Interviewer: The binder covers a surface of a Chloroflexota histidine triad nucleotide-binding protein where hydrophobic side chains lie among polar loops.

The target sequence is: MFDPNCIFCKIAQGDIPAEKIYDDGTVFAIRDINPKAPTHVLVIPYEHVEALSDADPALVAAAARCFEVAPGIARDLGVAETGYRLIANQGLDSGQEVPHFHLHILAGRRLGSMG

The starting 66-residue minibinder is: SLEERMRKLVKFLEGLLAERAKVERAARSGEGMSPAEAERKRRGIQYAMDWVNRFMAEVREAMRRQ

Predicted starting complex, target first:
Amino acid sequence: MFDPNCIFCKIAQGDIPAEKIYDDGTVFAIRDINPKAPTHVLVIPYEHVEALSDADPALVAAAARCFEVAPGIARDLGVAETGYRLIANQGLDSGQEVPHFHLHILAGRRLGSMG
Amino acid sequence: SLEERMRKLVKFLEGLLAERAKVERAARSGEGMSPAEAERKRRGIQYAMDWVNRFMAEVREAMRRQ
């Protein structure tokens, strides 16, 4: 699925040329434009998937792939041993800004409280 | 080309501005959008605009150096 009005869809197809620090054709990773930590990376499926709550198996598989690759990305970024936080935001109370599933990797300092 | 990239970025930015205007109208009228939903959409639109503005600045700099 592709949404021409979605920033992550535009980055995925190269119309907005962000540096992809990971790319396996199913998911890619970029640094956040407005980082909240010294390491702030987004792991993003190529497919436009808005909500996990409507449990389409393809949407769940895309989310699972992001979790699967995140540890390797963290290792390549040098934060595997010091520690990182993985966050998936869904819905209004989470503060989700872009309605395209993405997994945050936050690291590089003592991170704040969970909630 | 740099000119083509700028055109695509400008077109996408215009779409974002139009979407922001729709969000503001819907929030003001109270039809189908709560204040919390409007704020989320505004932040998402601003996040996309931050990307576009970053790359437009890079393209403008590259065009200056040609």

How do they meet?

Designer: The binder's first helix lies against target Lys10, Asp15 and Ile16. Its second runs from target Leu92 and Glu97 across a hydrophobic patch formed by Ile7, Ile11, Ile30 and Ile33. All structures and outcomes here are computed, not measured.

Interviewer: The first trial makes R5I, A36F, Y47H and W51L in the binder. Arg5 and Ala36 graze the target, Tyr47 hydrogen-bonds to its Asp32, and Trp51 covers its isoleucine patch. Is binding stronger or weaker?

Designer: Far weaker, by prediction, with no reliable pose. Shrinking both central aromatics probably removes important packing, though neither change is isolated.

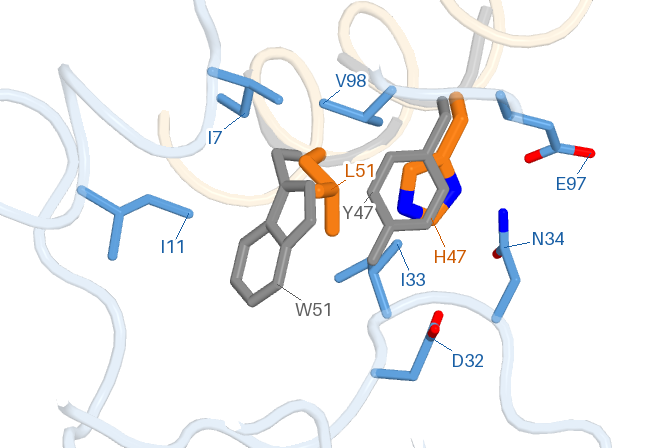
W51L and Y47H are overlaid on the starting pose near target Ile7, Asp32 and Ile33, with old side chains gray, new ones orange and target residues blue. These views use one predicted model apiece and draw its polar contacts as dashes; the text goes by what most predictions agree on, which may be fewer bonds.

Interviewer: Do E37D, Y47G and F55N tighten or loosen the complex? Binder Glu37 skims target Leu92, Tyr47 also meets target Phe8 and Val98, and Phe55 covers target Ile16 through Ala18.

Designer: They greatly loosen the modelled complex, leaving its arrangement uncertain. Losing two rings likely strips away too much hydrophobic surface, and glycine may destabilize the helix.

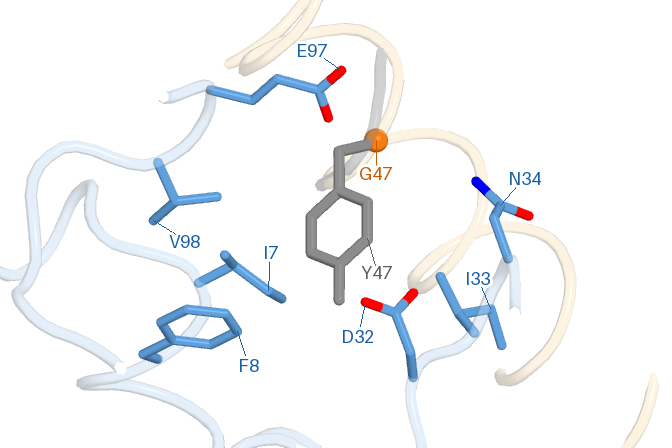
Y47G is overlaid on the starting pose near target Phe8, Asp32 and Val98.

Interviewer: Do L9D, A36G, E37Q and A48F give the target a stronger partner? Binder Ala48 rests on target Ile7, while the others brush target Ile16 or Leu92.

Designer: No, a far weaker one is predicted, without a dependable pose. Phenylalanine may crowd target Ile7, and aspartate may put a charge in hydrophobic surroundings.

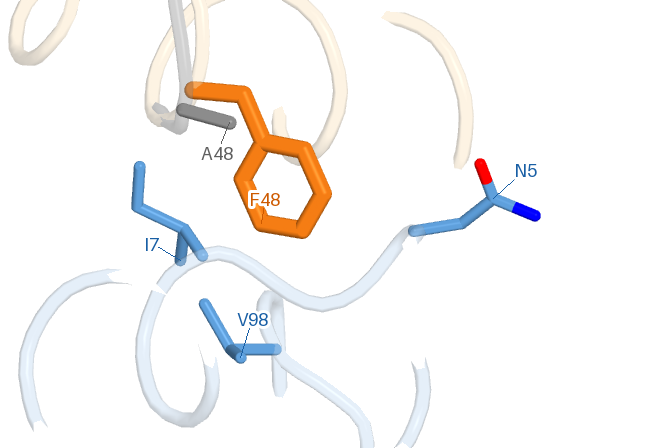
A48F is shown with target Asn5, Ile7 and Val98.

Interviewer: Binder Lys8 forms a salt bridge with target Asp15, Ala36 grazes target Leu92, and Ala48 and Trp51 meet the isoleucine patch. True or false: K8R, A36R, A48S and W51F cost binding.

Designer: False; predicted binding improves, and this becomes the working design. Binder Arg8 keeps the bridge, Arg36 adds one to target Asp93, Ser48 stays against target Ile7, and Phe51 still covers the patch. The new charge pair or a better-fitting ring could explain the gain.

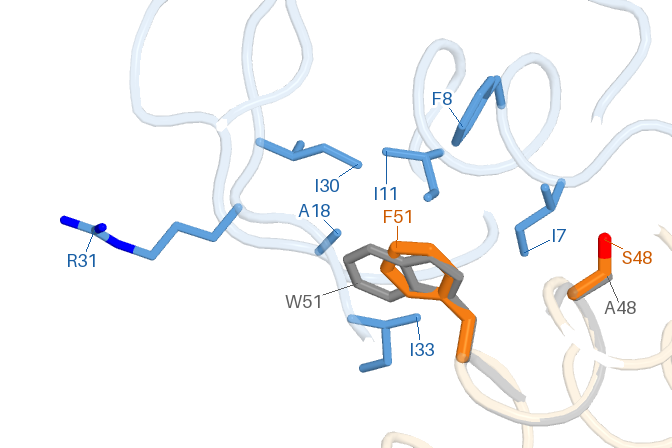
W51F and A48S are shown with target Ile7, Ile11, Ile30 and Ile33.

Interviewer: Next come R36V, E37W, G44N and S48D. Binder Arg36 and Glu37 adjoin target Leu92, Gly44 skims target Glu97, and Ser48 meets target Ile7. Should the variant keep, gain or lose binding?

Designer: It is expected to lose a great deal, and no clear pose emerges. Burying aspartate against isoleucine is a plausible cost, as is removing the bridge to target Asp93.

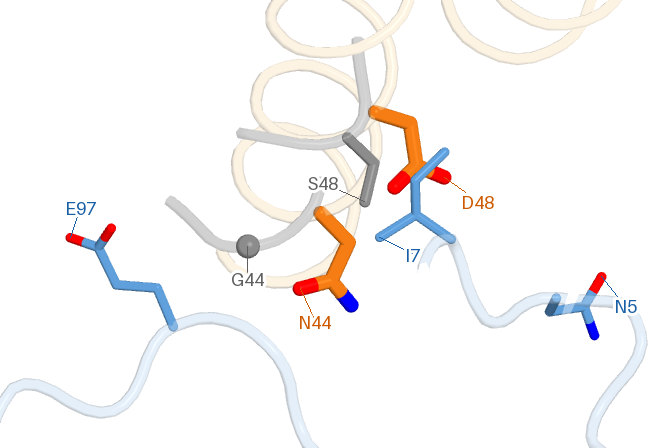
S48D and G44N appear beside target Asn5, Ile7 and Glu97.

Interviewer: Stronger or weaker with R40M, G44E and F55L? Binder Arg40 lies against target Leu92 and Gln96, Gly44 near target Glu97, and Phe55 over the target's Pro17 loop.

Designer: Stronger in the prediction, so all three carry forward. Binder Met40 keeps contact with target Leu92, while Glu44 meets target Pro99 and makes a backbone-to-backbone hydrogen bond with target Glu97. Binder Glu39 and Arg43 also engage target Leu92. Closer seating here may outweigh the lighter touch of binder Leu55 and the lost bridges to target Asp15 and Asp93.

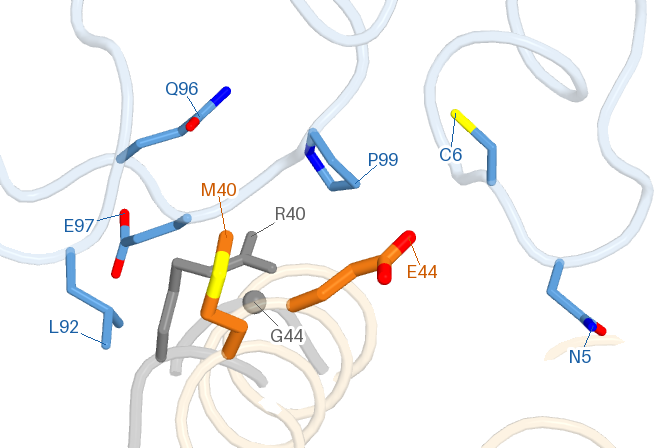
R40M and G44E appear with target Leu92, Gln96, Glu97 and Pro99.

Interviewer: Do R5E and A38V tighten or loosen things? Binder Arg5 now rests on target Pro17, and Ala38 has no consistent contact.

Designer: They tighten the modelled complex and join the working design. Binder Glu5 still meets target Pro17 and Val38 stays clear, so their contacts don't explain it. The effect may be indirect, since binder Arg8 gains packing and a hydrogen bond to the backbone of target Asp15.

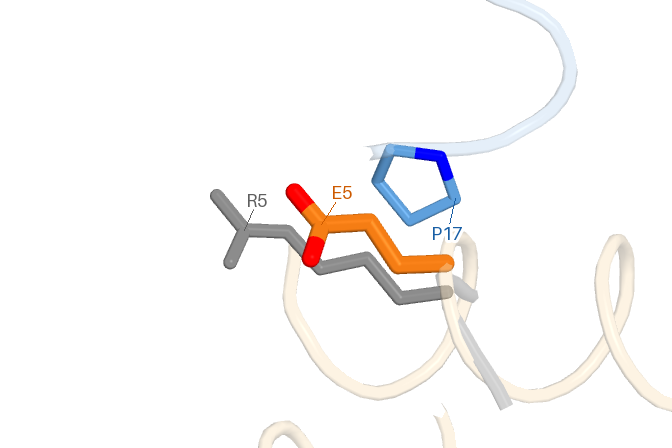
R5E is shown beside target Pro17.

Interviewer: Do E19S, M40Y and E44S make a stronger partner? The old residues touch target Asn5, Leu92, and Glu97 with Pro99, respectively.

Designer: No, a weaker one, as computed. Binder Tyr40 adds a hydrogen bond to target Gln96, but Ser19 and Ser44 give up contact with target Asn5 and Pro99. Binder Tyr47 also leaves target Phe8, so lost packing may outweigh the new bond.

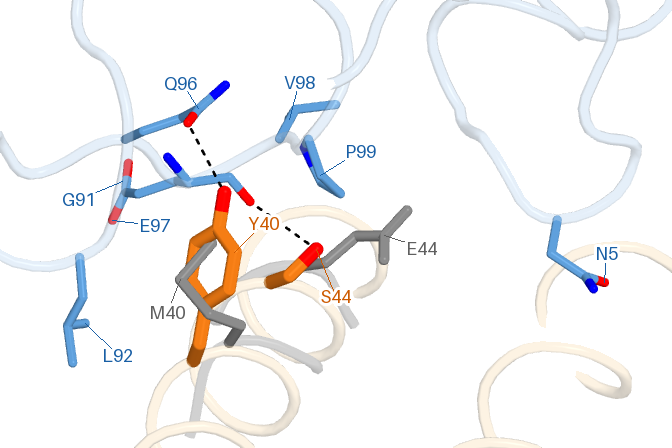
M40Y and E44S are drawn with target Leu92, Gln96, Glu97 and Pro99.

Interviewer: Binder Glu5 meets target Pro17, Phe12 spans target Asn5, Ile7, Lys10 and Ile16, and Phe51 covers the patch. Is it true that E5I, F12M and F51Y cost binding?

Designer: True, and the predicted loss is large. Binder Met12 misses target Asn5 and Ile7, while Tyr51 leaves target Ala18 and Ile30 for Ile16. Methionine probably lacks the ring's breadth, and a hydroxyl may suit the patch poorly.

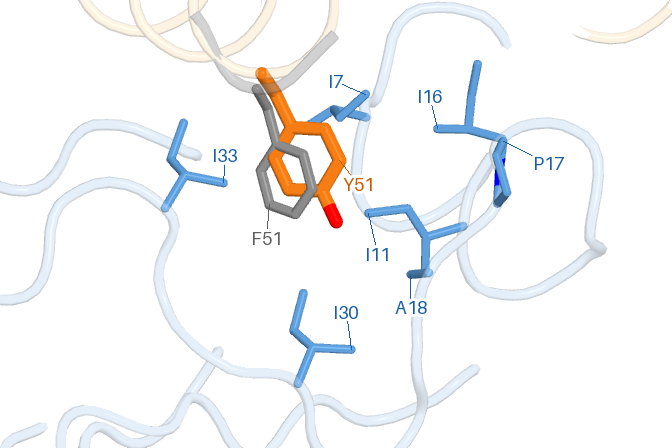
F51Y is drawn with target Ile11, Ile16, Ile30 and Ile33.

Interviewer: What do you expect from R8Y, F12Y, D50L and F51A: binding kept, gained or lost? Binder Arg8 holds target Asp15, Asp50 grazes target Ile33 and Asn34, and both phenylalanines touch target Ile7.

Designer: A heavy loss is expected, and the pose changes. Binder Tyr12 moves onto the isoleucine patch, and Tyr8 reaches target Glu97 and Val98. The binder may be shifting to fill the space its Phe51 vacates.

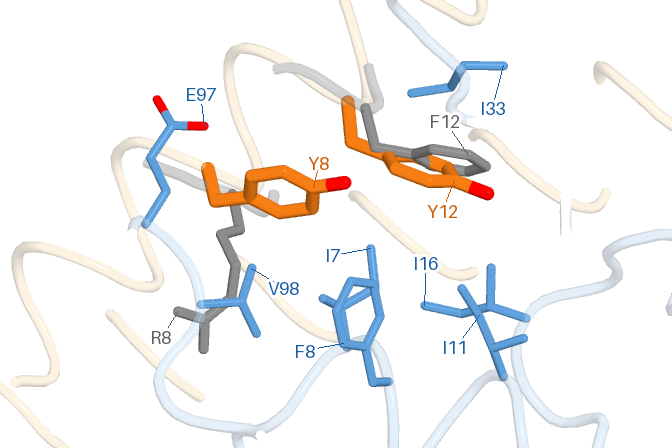
F12Y and R8Y appear near target Ile7, Ile33 and Val98, with the old binder overlaid on the new pose.

Interviewer: Take R8K, E19I and F51Y, at positions touching target Asp15, Asn5 and the patch. Stronger or weaker?

Designer: Predicted binding is weaker. Binder Lys8 forms a salt bridge with target Asp15 and Ile19 retains target Asn5, but Tyr51 again misses target Ala18 and Ile30. That supports the idea that this site disfavors a hydroxyl, which is costly to bury without a partner.

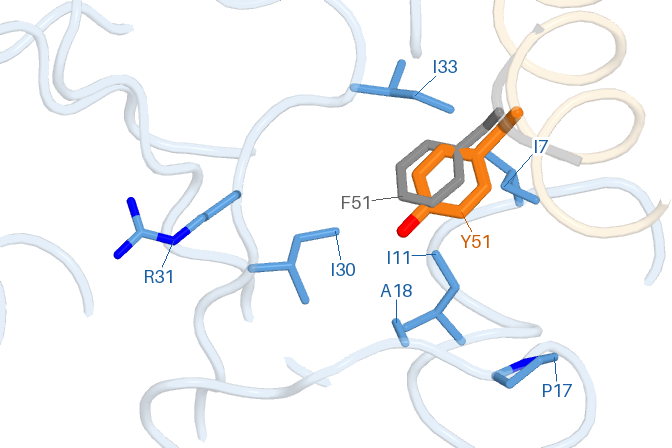
F51Y is shown among target Ile7, Ala18, Ile30 and Ile33.

Interviewer: E5I, R8F and E44R replace residues contacting target Pro17, Asp15, and Glu97 with Pro99. Is the complex tighter or looser?

Designer: Much looser in the model. Binder Phe8 lies against target Lys10, Asp15 and Ile16 but cannot make arginine's hydrogen bond, which may matter. Binder Arg44 keeps the old contacts and adds a bond to the backbone of target Asn5, so contacts explain the drop only partly.

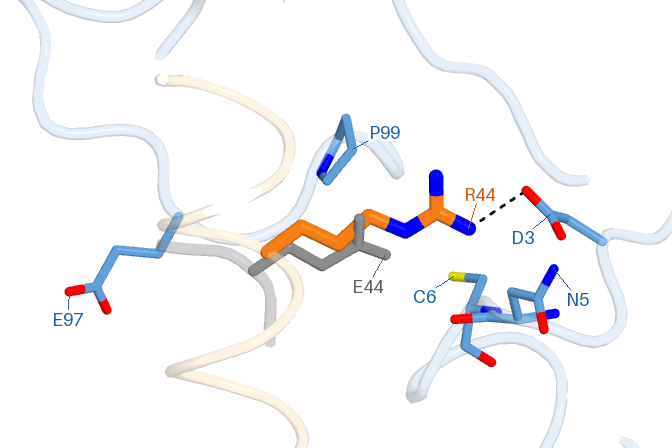
E44R is shown with target Asn5, Glu97 and Pro99.

Interviewer: Does pairing E44R with F51D offer a stronger partner? Binder Glu44 sits by target Glu97 and Pro99, and Phe51 on the isoleucines.

Designer: No, the prediction is far weaker, with no trustworthy placement. Aspartate likely both removes packing and brings charge into the patch, although E44R may contribute.

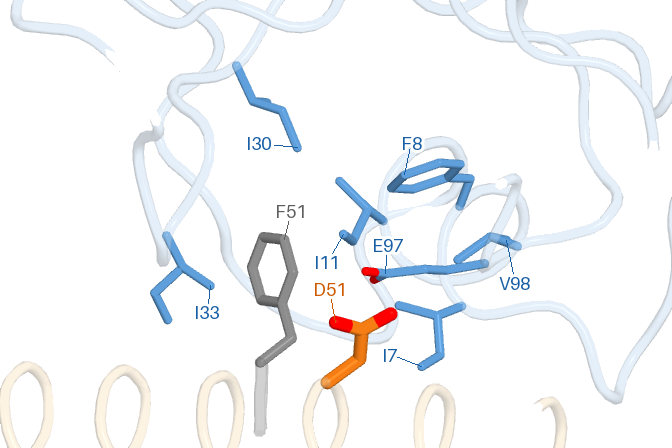
F51D appears among target Ile7, Ile11, Ile30 and Ile33.

Interviewer: True or false: E19Q, M40K and S48F sacrifice binding. The old residues meet target Asn5, Leu92 and Ile7, respectively.

Designer: True; computed binding falls sharply. Binder Phe48 reaches target Cys6, Ile7 and Val98, but Lys40 loses contact, and hydrogen bonds to the target backbone at Asp15, Leu92 and Glu97 disappear. The bulky ring may wedge the proteins apart.

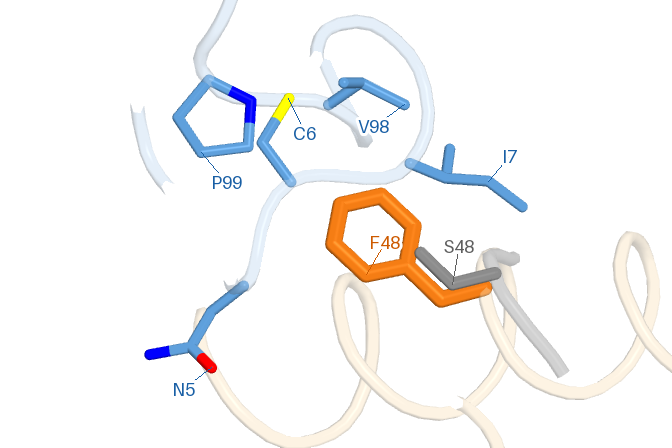
S48F is drawn with target Cys6, Ile7 and Val98.

Interviewer: Would E5D, R8M, F12V and V52E keep, gain or lose binding? The first three positions touch the target's Asp15 to Pro17 stretch, and binder Val52 brushes target Ile7.

Designer: A large loss is predicted. Binder Val12 retains only target Ile16, and Met8 loses the hydrogen bond to target Asp15. Valine is probably too short to replace the ring, and binder Glu52 puts charge near hydrophobic surface.

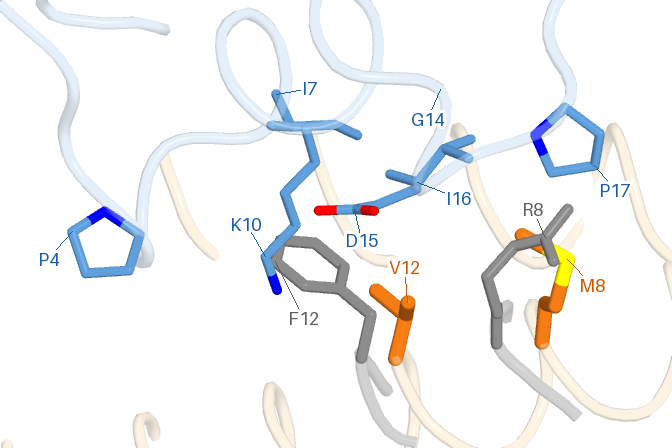
F12V and R8M appear with target Ile7, Lys10, Asp15 and Ile16.

Interviewer: Consider F12L, E19H, E39M and F51W. Both binder phenylalanines touch target Ile7, and the glutamates meet target Asn5 and Leu92. Stronger or weaker?

Designer: Far weaker, as modelled. Binder Leu12 misses target Asn5 and Ile7, and the first helix loses contacts around target Pro17. Binder Trp51 still covers the patch, as it does at the start, so I suspect F12L, though it is not isolated.

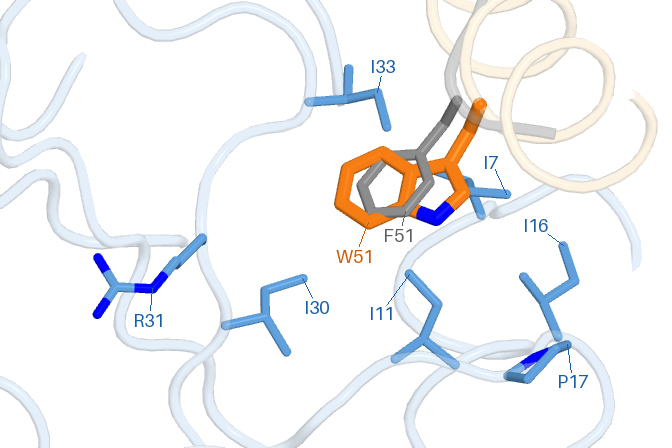
F51W is shown with target Ile7, Pro17, Ile30 and Ile33.

Interviewer: Do E19A and E39Q, replacing those same glutamates beside target Asn5 and Leu92, tighten or loosen the complex?

Designer: Neither; modelled binding is about equal, and the working design stays. Binder Ala19 loses its contact, while Gln39 keeps target Leu92. Apparently neither negative charge is essential.

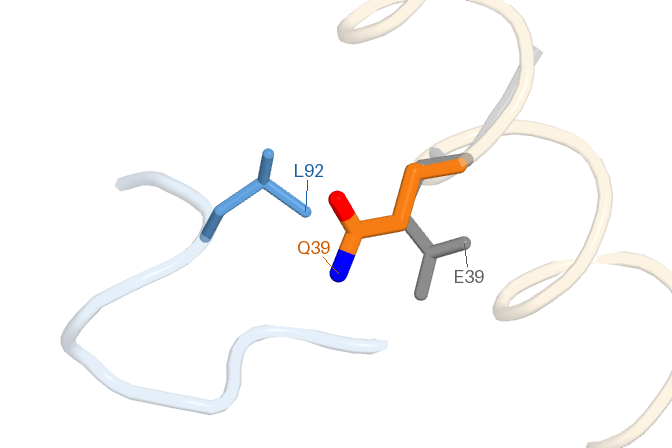
E39Q is drawn beside target Leu92.

Interviewer: Do L9F and F51L yield a stronger partner? Binder Leu9 lies on target Ile16 and Pro17, and Phe51 on the patch.

Designer: No, a weaker one is predicted. Binder Phe9 keeps those contacts, but Leu51 reaches only target Ile7 and Ile33, and Arg8 lets go of target Asp15. Leucine seems to underfill the patch.

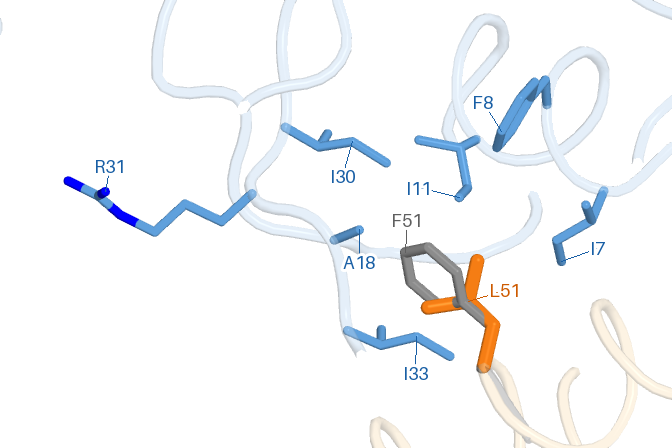
F51L appears among target Ile7, Ile11, Ile30 and Ile33.

Interviewer: Which design is best overall?

Designer: The one carrying R5E, K8R, A36R, A38V, R40M, G44E, A48S, W51F and F55L, which is predicted to bind far better than the start.

Its sequence is: SLEEEMRRLVKFLEGLLAERAKVERAARSGEGMSPREVEMKRREIQYSMDFVNRLMAEVREAMRRQ

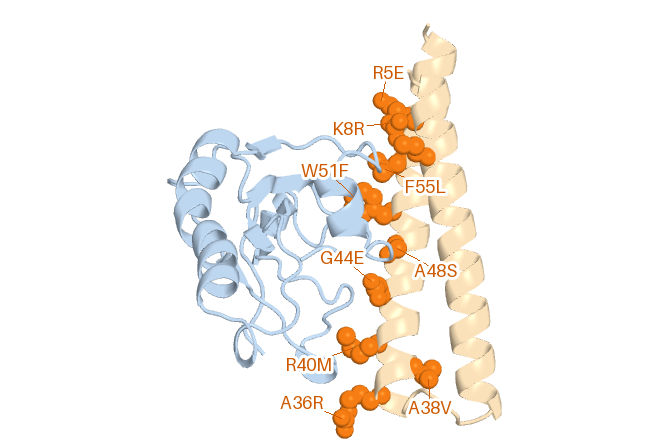
The final complex shows the target in pale blue and the binder in pale orange, with substituted side chains as orange spheres.

Interviewer: What does this target want from a binder?

Designer: The predictions favor an aromatic core: binder Phe12 across target Ile7, Lys10 and Ile16, binder Tyr47 against target Phe8, Ile33 and Val98, and binder Phe51 on the isoleucine patch. Beside them, binder position 48 appears to need a small side chain such as serine or alanine.

Around that core, they favor binder Arg8 bonding to the backbone of target Asp15, binder Met40 and Arg43 against target Leu92, and binder Glu44 beside target Glu97 and Pro99. Binder positions 19 and 39 look more tolerant.

Because the substitutions come in groups, each preference is an inference. The predictions argue against shrinking the core rings, adding a hydroxyl or charge at binder position 51, or putting bulk or negative charge at position 48.